A histidine on one of the target's helices was the landmark of this site, with the nanobody's framework resting against it and an arginine one turn further along. The target was DNA polymerase I from Maritimibacter, possibly just one domain of it.

Target sequence: MTADDKIALMFNALAHPRRAKIFRLLVDDSRNGQTYAALRDATGLSNAVLIHHVRVMEASGLVRRKRRGPEVSYLLESTEFCRTIALAHTMAVDARMHPKAA

Starting nanobody (VHH): QVQLVESGGGLVQAGGSLRLSCTASGYTLINADLAWYRQAPGKERELVAAITPGGSTEYADSVKGRFTISRDNTKNTVSLQMDSLKPEDTAVYYCNAVNYVRRGGIILDFWGQGTQVTVSS

Co-folded model of the target and the binder:
């Protein structure tokens, strides 16, 4: 997967208000994550809508599914997120520091 | 063995209508959240419409006011009425059934094979 692919997928994962809310809920307990039921209760989303959004976030690598006994939980892949954001940030900083001279 | 089978796809002119239907065998849909997705060539699969067991609906912004999802639990079906069709609606349409079984924490997730909808200008 290229750097451009990673950047595109990661920003796509957050390019919806409902996914931004899920992200915030997962940040609130980044060590343990949130159960599927907790996400549903907190978001008020139907099963079909919630599953859709978490699938988009899983496909981007922002979120992973973890089974703990009978419960399905979702956690942030915060290392991958931070790496991707740092890459995009560094590219923007480099452009500002090394502009093409006319 | 669970099967979801879509029908009702085909070719239609812009401004026309189609009704998609999806029937389940091997699984009773009454407690499932049901959805229609679509995928155009070279694009990601997107959620089009969803309906809860209680009848509450959600729609993608691009189809609001034109598409209507409905369910008939006695026939074990979910349907999508598509009116005022546009060329941009051209895609393979997929039926999806999702159920969260609280006992065991299991997410059941079934998909149909898809049906082609083509809208010509």
């Amino acid at each position: 997967m290229t750097a451009d692919d990673k950047i595109a997928l990661m920003f796509n994962a957050l390019a919806h208000p409902r996914r931004a809310k899920i992200f915030r809920l997962l940040v609130d307990d980044s060590r343990n994550g949130q159960t599927y039921a907790a996400l549903r209760d907190a978001t008020g989303l139907s099963n079909a809508v919630l599953i859709h959004h978490v699938r988009v976030m899983e496909a981007s690598g922002l979120v992973r599914r973890k089974r703990r006994g009978p419960e399905v939980s979702y956690l942030l892949e915060s290392t991958e997120f931070c790496r991707t954001i740092a890459l995009a940030h560094t590219m923007a900083v480099d452009a500002r520091m090394h502009p093409k001279a006319a | 063995q669970v099967q979801l089978v879509e029908s009702g796809g085909g070719l239609v002119q812009a401004g026309g209508s189609l009704r998609l239907s999806c029937t389940a065998s091997g699984y009773t849909l009454i407690n499932a959240d049901l959805a229609w997705y679509r995928q155009a060539p070279g694009k990601e699969r997107e959620l089009v419409a969803a309906i809860t067991p209680g009848g509450s609906t959600e729609y993608a912004d691009s189809v609001k006011g034109r598409f209507t999802i409905s369910r008939d639990n006695t026939k074990n079906t979910v349907s999508l009425q598509m009116d005022s069709l546009k060329p941009e609606d051209t895609a393979v349409y997929y039926c999806n059934a999702v159920n969260y079984v609280r006992r065991g924490g299991i997410i059941l997730d079934f998909w149909g094979q898809g049906t082609q909808v083509t809208v010509s200008s």

All structures and effects on binding here were computational predictions, not measurements. Residues are numbered sequentially along each chain, not by an antibody scheme.

In the starting model, the binder's framework residues Tyr37 and Leu47 lay against target His52. Binder Asp33 and Val98 met the target around Asn47, while Glu58 and Asp109 formed salt bridges with target Arg18 and Arg55, respectively. Tyr100 and Ile107 of CDR3 leaned on target Tyr36. Each step was built on, and compared with, the best design so far, which I'll call the reference.

## Step 1: G104D

Gly104 in the binder's CDR3 only grazed target Pro70. Changing it to aspartate was predicted to be neutral, and the starting design remained the reference. The new residue made a backbone hydrogen bond to target Arg67, but any gain may have been offset by the loss of glycine's flexibility.

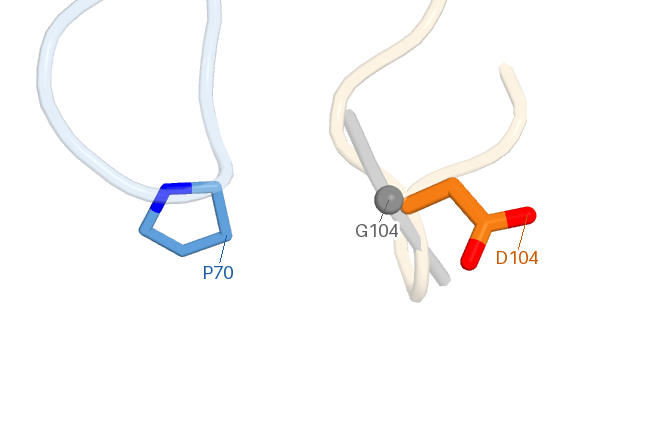
G104D beside target Pro70, with the old residue in gray, the new side chain in orange and the target in blue. Each close-up shows one of several predicted models, with close polar atoms joined by dashes; only those that persist from model to model count as bonds in the text.

## Step 2: V98H

This mutation put a histidine in CDR3 where Val98 had rested against target Asn47. The variant ranked far lower and was dropped. It could not be placed reliably on the target, so there were no new contacts to inspect. A larger, polar ring probably fitted poorly in a space suited to a compact hydrophobic group.

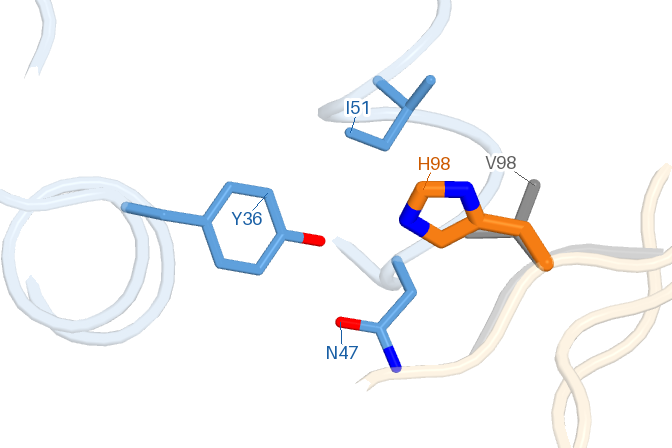
V98H laid onto the earlier design's pose, with target Tyr36, Asn47 and Ile51.

## Step 3: N96E

Asn96, at the base of CDR3, was just within reach of target Arg55. Glutamate here was predicted to be beneficial, and N96E became part of the reference.

Glu96 formed a salt bridge with Arg55, and its extra length and negative charge were the likely source of the gain. Elsewhere, binder Asp33 picked up hydrogen bonds to target Ser46 and the backbone of Ala48, and binder Tyr37 hydrogen-bonded to target His52. A backbone hydrogen bond between binder Gly105 and target Pro70 was lost.

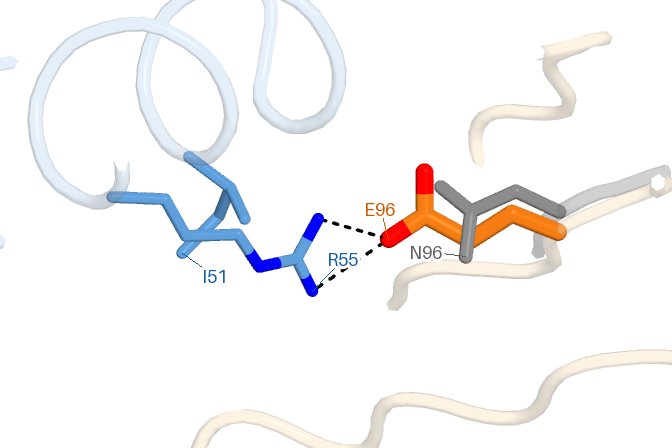
N96E with target Ile51 and Arg55.

## Step 4: V98A

In the new reference, binder Val98 touched both Asn47 and Ile51 of the target. Trimming it to alanine was predicted to be very harmful, leaving no dependable binding mode, so valine stayed. Alanine presumably left a gap against the helix. Together with the histidine result, this suggested a position sensitive to size in both directions.

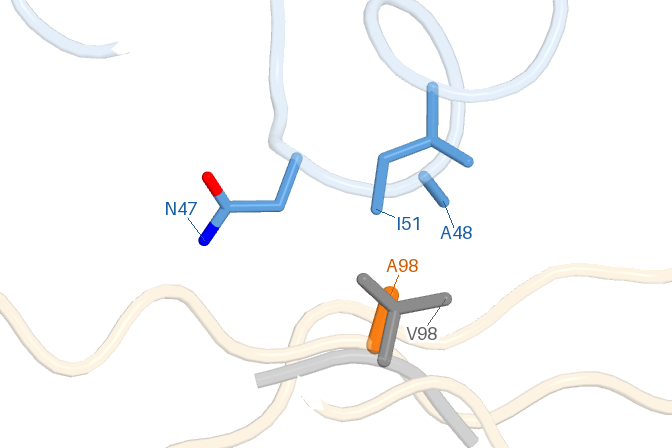
V98A with target Asn47, Ala48 and Ile51.

## Step 5: V101I

Val101 in CDR3 had no consistent contact with the target. Lengthening it to isoleucine was predicted to be harmless but no improvement, and the mutation was not kept. Ile101 found no steady partner either, which may be why the added carbon mattered so little. A salt bridge appeared between binder Arg102 and target Asp41 without lifting the ranking.

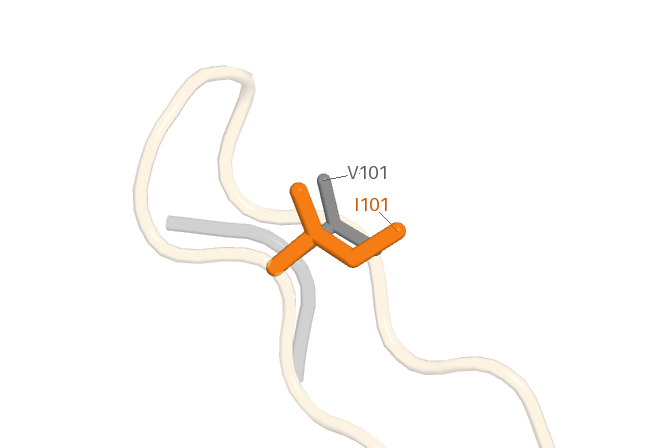
V101I, with no target residue near enough to be drawn.

## Step 6: A35R

Arginine replaced Ala35, a CDR1 residue that lightly brushed target Ala48. This design ranked far below the reference and was discarded. No convincing complex emerged. The likely trouble was steric: a light contact from alanine does not mean there is room for a long, charged side chain.

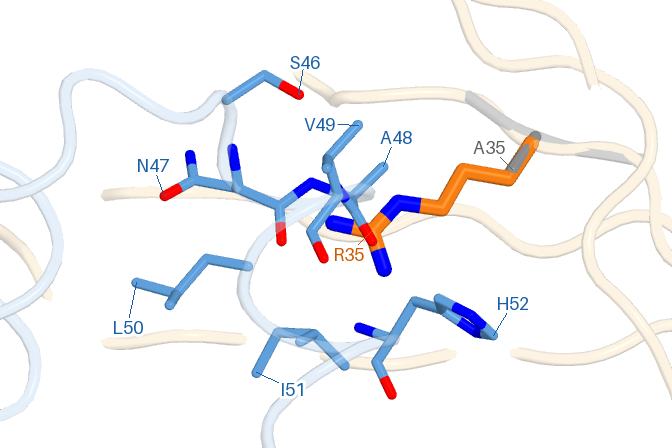
A35R superposed on the earlier pose, alongside target residues Ser46 through His52.

## Step 7: R102W

Arg102 in CDR3 sat near target Arg40, placing like charges together, and was exchanged for tryptophan. The mutation was predicted to be strongly deleterious and was not carried forward. The binder's placement became uncertain, so contacts could not explain the drop. Perhaps the bulky ring disturbed the loop enough to outweigh any relief of repulsion.

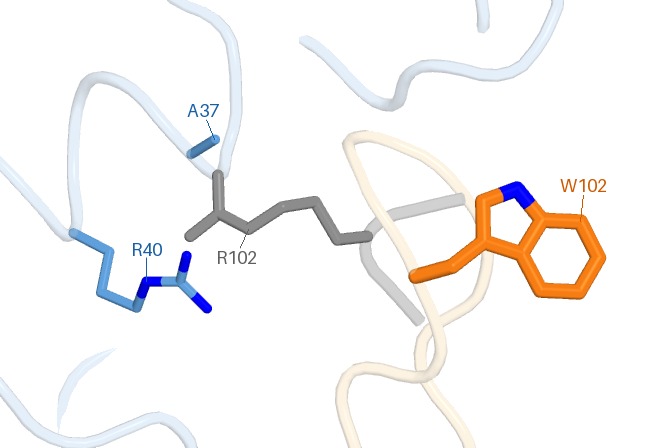
R102W near target Ala37 and Arg40.

## Step 8: E58Q

Glu58 in CDR2 formed a salt bridge with target Arg18 and lay against Val49. With glutamine in its place, the design ranked far lower and had no well-defined docking, so glutamate was retained. Glutamine has nearly the same shape but no charge, which pointed to the salt bridge as this residue's main contribution.

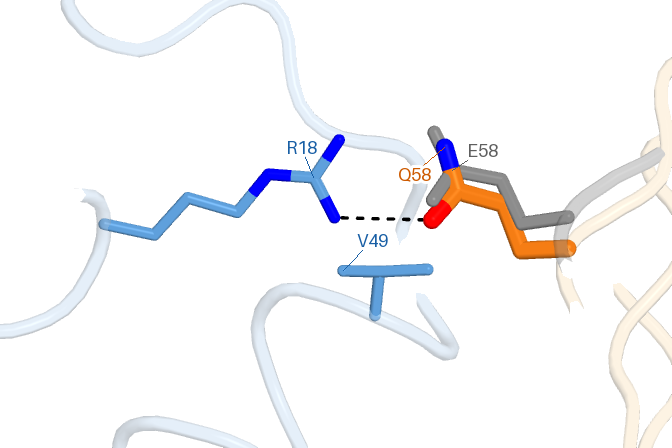
E58Q with target Arg18 and Val49.

## Step 9: E58F+D109Q

Two binder acids changed together: Glu58, which contacted target Arg18 and Val49, and Asp109 in CDR3, which paired with target Arg55. The combination was predicted to be very harmful and was set aside without a trustworthy structure. Losing the charge at position 58 could have been enough, judging by E58Q, so little could be concluded about D109Q.

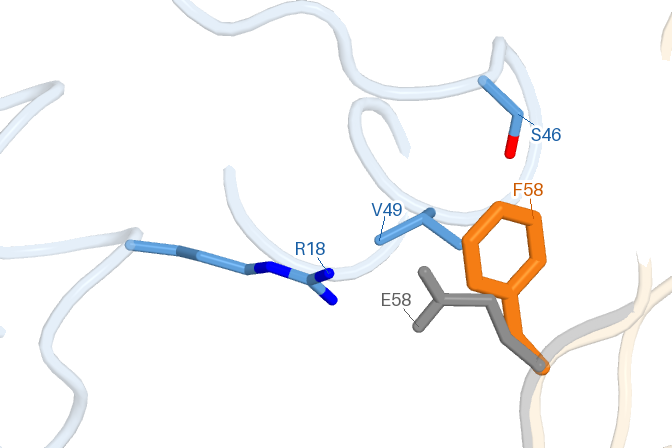
E58F overlaid on the earlier pose, with target Arg18, Ser46 and Val49.

## Step 10: D33K+V98Q

Asp33 in CDR1 nestled against target Asn47 and Ala48, hydrogen-bonding to their backbone and to Ser46. Binder Val98 sat against target Asn47 and Ile51. Swapping in lysine and glutamine sent the design far down the ranking, with no reliable complex, and the reference held.

Exposed backbone NH groups at the start of a helix generally suit a carboxylate, so lysine was plausibly a poor match. Val98 had already proved sensitive, however, and either mutation could have been responsible.

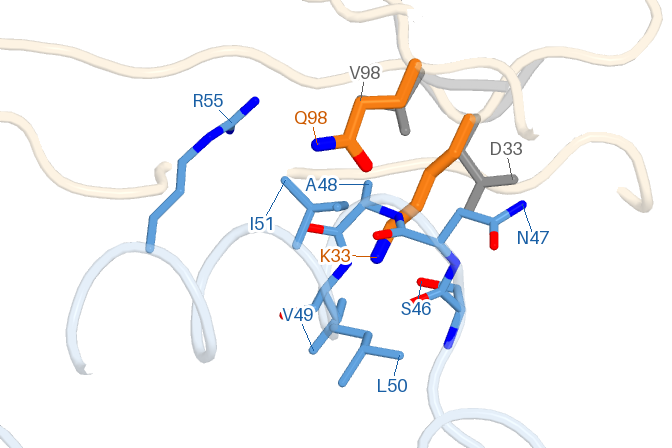
D33K+V98Q laid onto the earlier pose, with target Ser46 through Ile51 and Arg55.

## Step 11: A50L+R102G

Ala50 in CDR2 made glancing contact with target Ala48 and Val49, and binder Arg102 was still near target Arg40. Enlarging the first and removing the side chain of the second was predicted to be strongly deleterious. Neither was kept, and the variant had no settled position on the target. Leucine may have crowded the helix, or glycine may have loosened CDR3; this step could not separate the two.

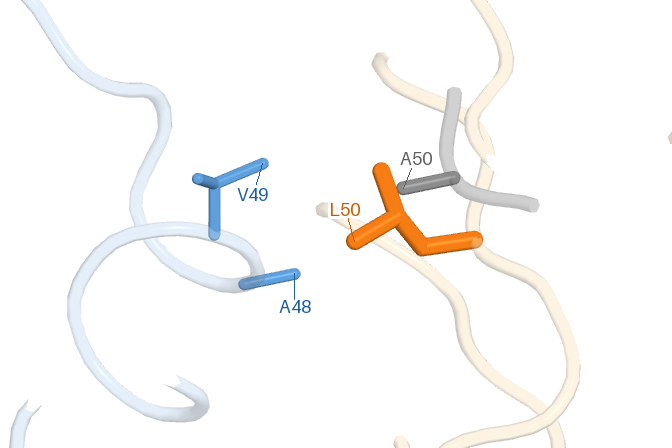
A50L beside target Ala48 and Val49.

## Step 12: D33T

Here binder Asp33 changed alone, with threonine taking its place beside target Ser46, Asn47 and Ala48. The variant ranked far lower, lacked a credible docking and was dropped. Threonine can hydrogen-bond, but it is uncharged and has less reach, so it probably could not reproduce the carboxylate's hold on the target backbone.

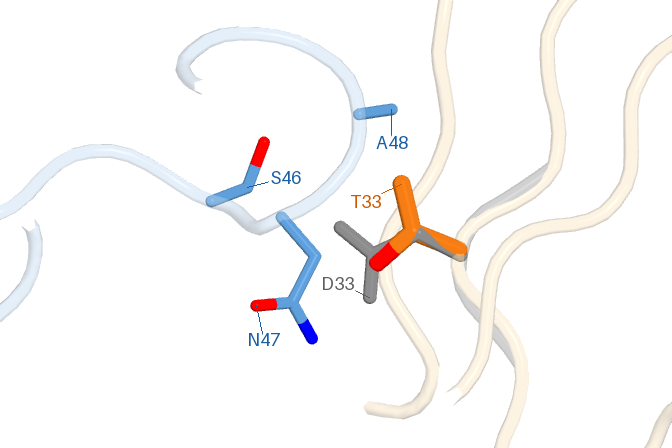
D33T superposed on the earlier pose, with target Ser46, Asn47 and Ala48.

## Step 13: D33L

Leucine was next in place of binder Asp33, the hydrogen-bonding partner of target Ser46 through Ala48. It was predicted to be very harmful, again with no clear binding mode, and aspartate stayed. Leucine branches at the same carbon as aspartate but has no polar side-chain atoms, suggesting that a roughly similar shape was not enough.

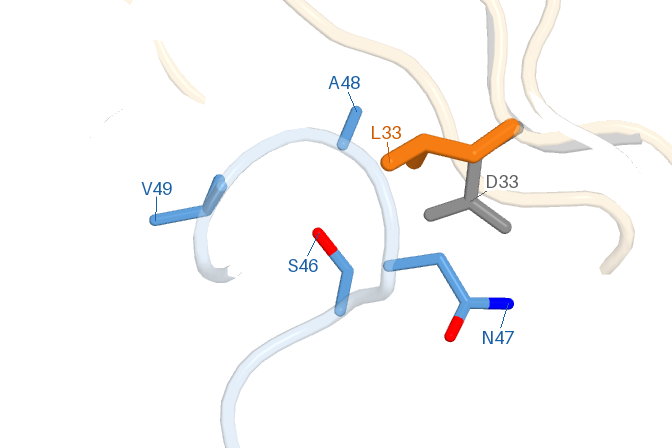
D33L laid onto the earlier pose, with target Ser46 through Val49.

## Step 14: D33L+G105W

The same replacement of Asp33 was paired with tryptophan at CDR3 Gly105, which skimmed target Pro70, Glu71 and Val72. The pair ranked far below the reference, gave no dependable structure and was discarded. D33L alone had done likewise, so tryptophan evidently offered no rescue, though its own effect remained unknown.

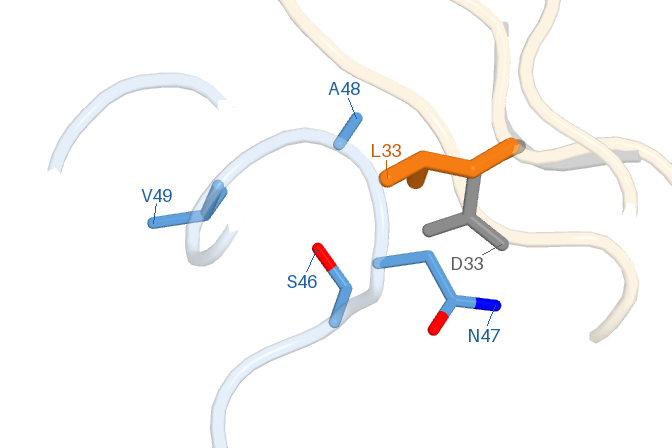
D33L from the double mutant, overlaid on the earlier pose with target Ser46 through Val49.

## Step 15: D33W+Y100Q

Tryptophan replaced binder Asp33 beside target Ser46 through Ala48, while glutamine replaced CDR3 Tyr100, which lay across target Tyr36, Ala37 and Arg40. The result was predicted to be strongly deleterious, and the reference was unchanged. No firm placement was found. The loss of Asp33's hydrogen bonds was a likely cause; losing the tyrosine ring may have added to it, but Y100Q was never tried alone.

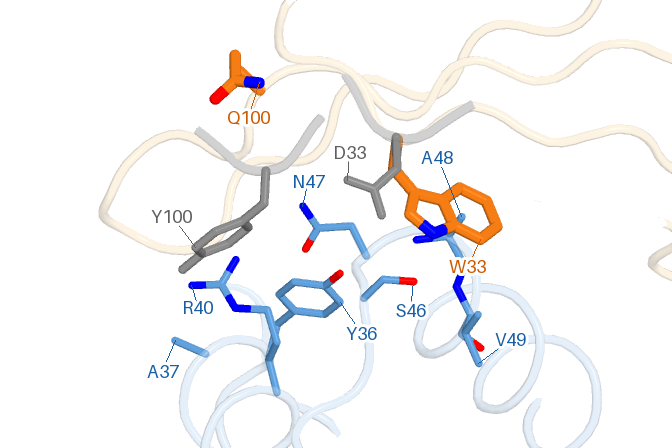
D33W+Y100Q on the earlier pose, with target Tyr36, Ala37, Arg40 and Ser46 through Val49.

## Step 16: D109S

Binder Asp109, which shared target Arg55 with Glu96 as a salt-bridge partner, became serine. This variant ranked higher and took over as the reference, now carrying N96E+D109S.

Ser109 hydrogen-bonded to Arg55. With Glu96 already supplying a countercharge, a small neutral partner may have reduced crowding of negative charge and been easier to strip of water. Binder Arg102 also no longer sat close to target Arg40, and binder Tyr100 lost its contact with target Ala37.

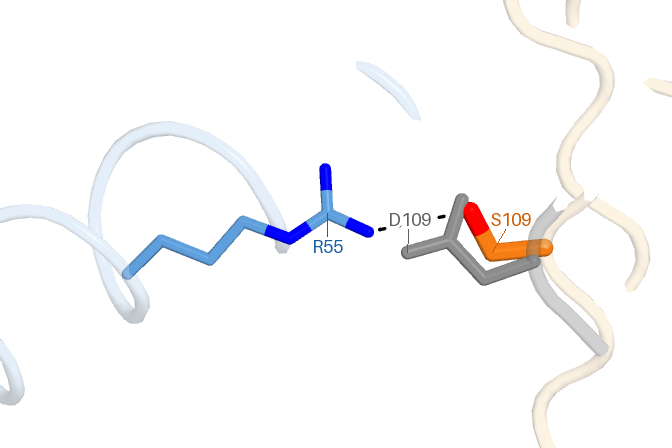
D109S with target Arg55.

## Step 17: R102K+I107L

Two conservative mutations went into CDR3. Arg102 by now had no persistent target contact, while Ile107 rested on target Tyr36. Together they were predicted to be helpful, and both entered the reference.

Leu107 touched target Ile51 as well as Tyr36, and binder Tyr100 regained target Ala37. Lys102 had no steady partner. The added hydrophobic contact was one possible explanation, but this step alone could not assign credit to either mutation.

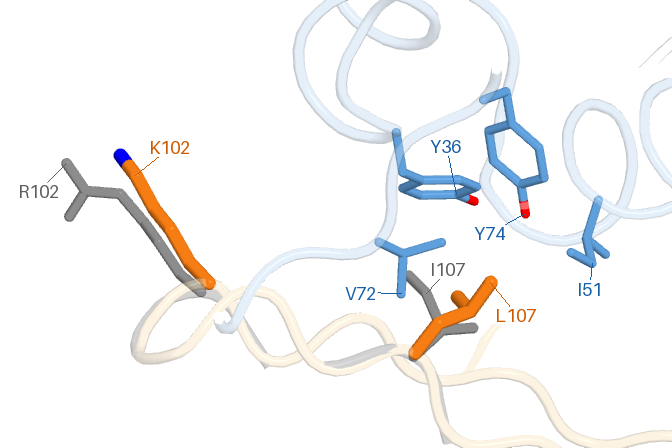
R102K+I107L with target Tyr36, Ile51, Val72 and Tyr74.

## Step 18: L107I

Binder Leu107, lying against target Tyr36 and Ile51, was returned to isoleucine while Lys102 stayed. The reversion ranked higher and became the reference.

Ile107 now contacted target Asn47 along with Tyr36 and Ile51. Binder Val98 reached target Ala48, and binder Gly104 made a backbone-to-backbone hydrogen bond with target Val72, although the contact between binder Tyr100 and target Ala37 was lost again. Isoleucine's beta branching may have favored a better-seated loop.

This design differed from that of step 16 only by R102K, so the gain in step 17 apparently came from lysine rather than leucine. Direct contacts did not explain why lysine helped.

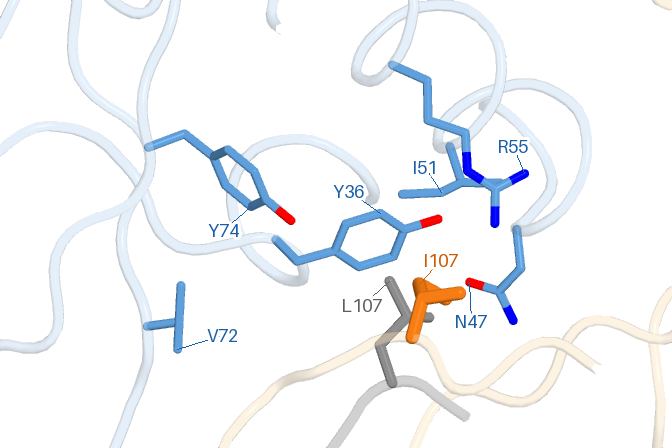
L107I with target Tyr36, Asn47, Ile51, Arg55, Val72 and Tyr74.

## The overall best and what the predictions favored

The best design was that of step 18, carrying N96E+R102K+D109S. It ranked far higher than the start, although its interface was predicted with only moderate confidence.

Final sequence: QVQLVESGGGLVQAGGSLRLSCTASGYTLINADLAWYRQAPGKERELVAAITPGGSTEYADSVKGRFTISRDNTKNTVSLQMDSLKPEDTAVYYCEAVNYVKRGGIILSFWGQGTQVTVSS

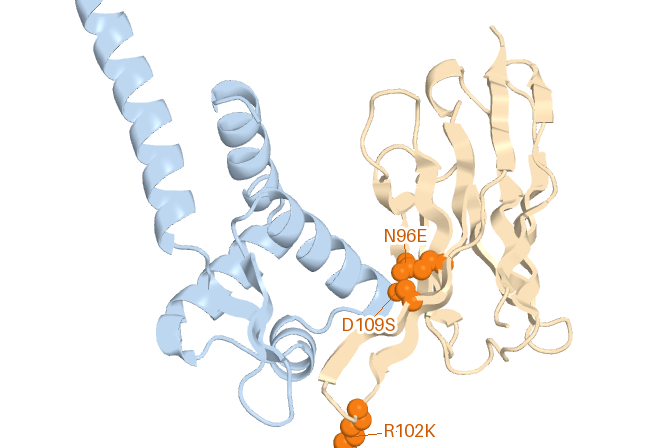
The final complex, with the target in pale blue, the binder in pale orange and the side chains of N96E+R102K+D109S as orange spheres.

The predictions favored precisely placed acids on the binder: Asp33 at the helix start around target Ser46 to Ala48, Glu58 opposite target Arg18, and Glu96 opposite target Arg55. With Glu96 present, a neutral serine at binder position 109 was preferred over another acid.

Around those anchors, the modelled interface used beta-branched hydrophobic residues, with binder Val98 against target Asn47 and Ala48, and binder Ile107 against target Tyr36, Asn47 and Ile51. Binder Tyr100 covered target Tyr36 and Arg40, binder Ile106 met target Val72, and framework Tyr37 and Leu47 held target His52, though none of these four was mutated on its own. Lysine was the preferred residue of those tried at binder position 102.

The binder changes to avoid, by these predictions, were replacing Asp33, neutralizing Glu58, making Val98 smaller or larger and polar, and introducing bulk such as arginine at position 35 or tryptophan at position 102.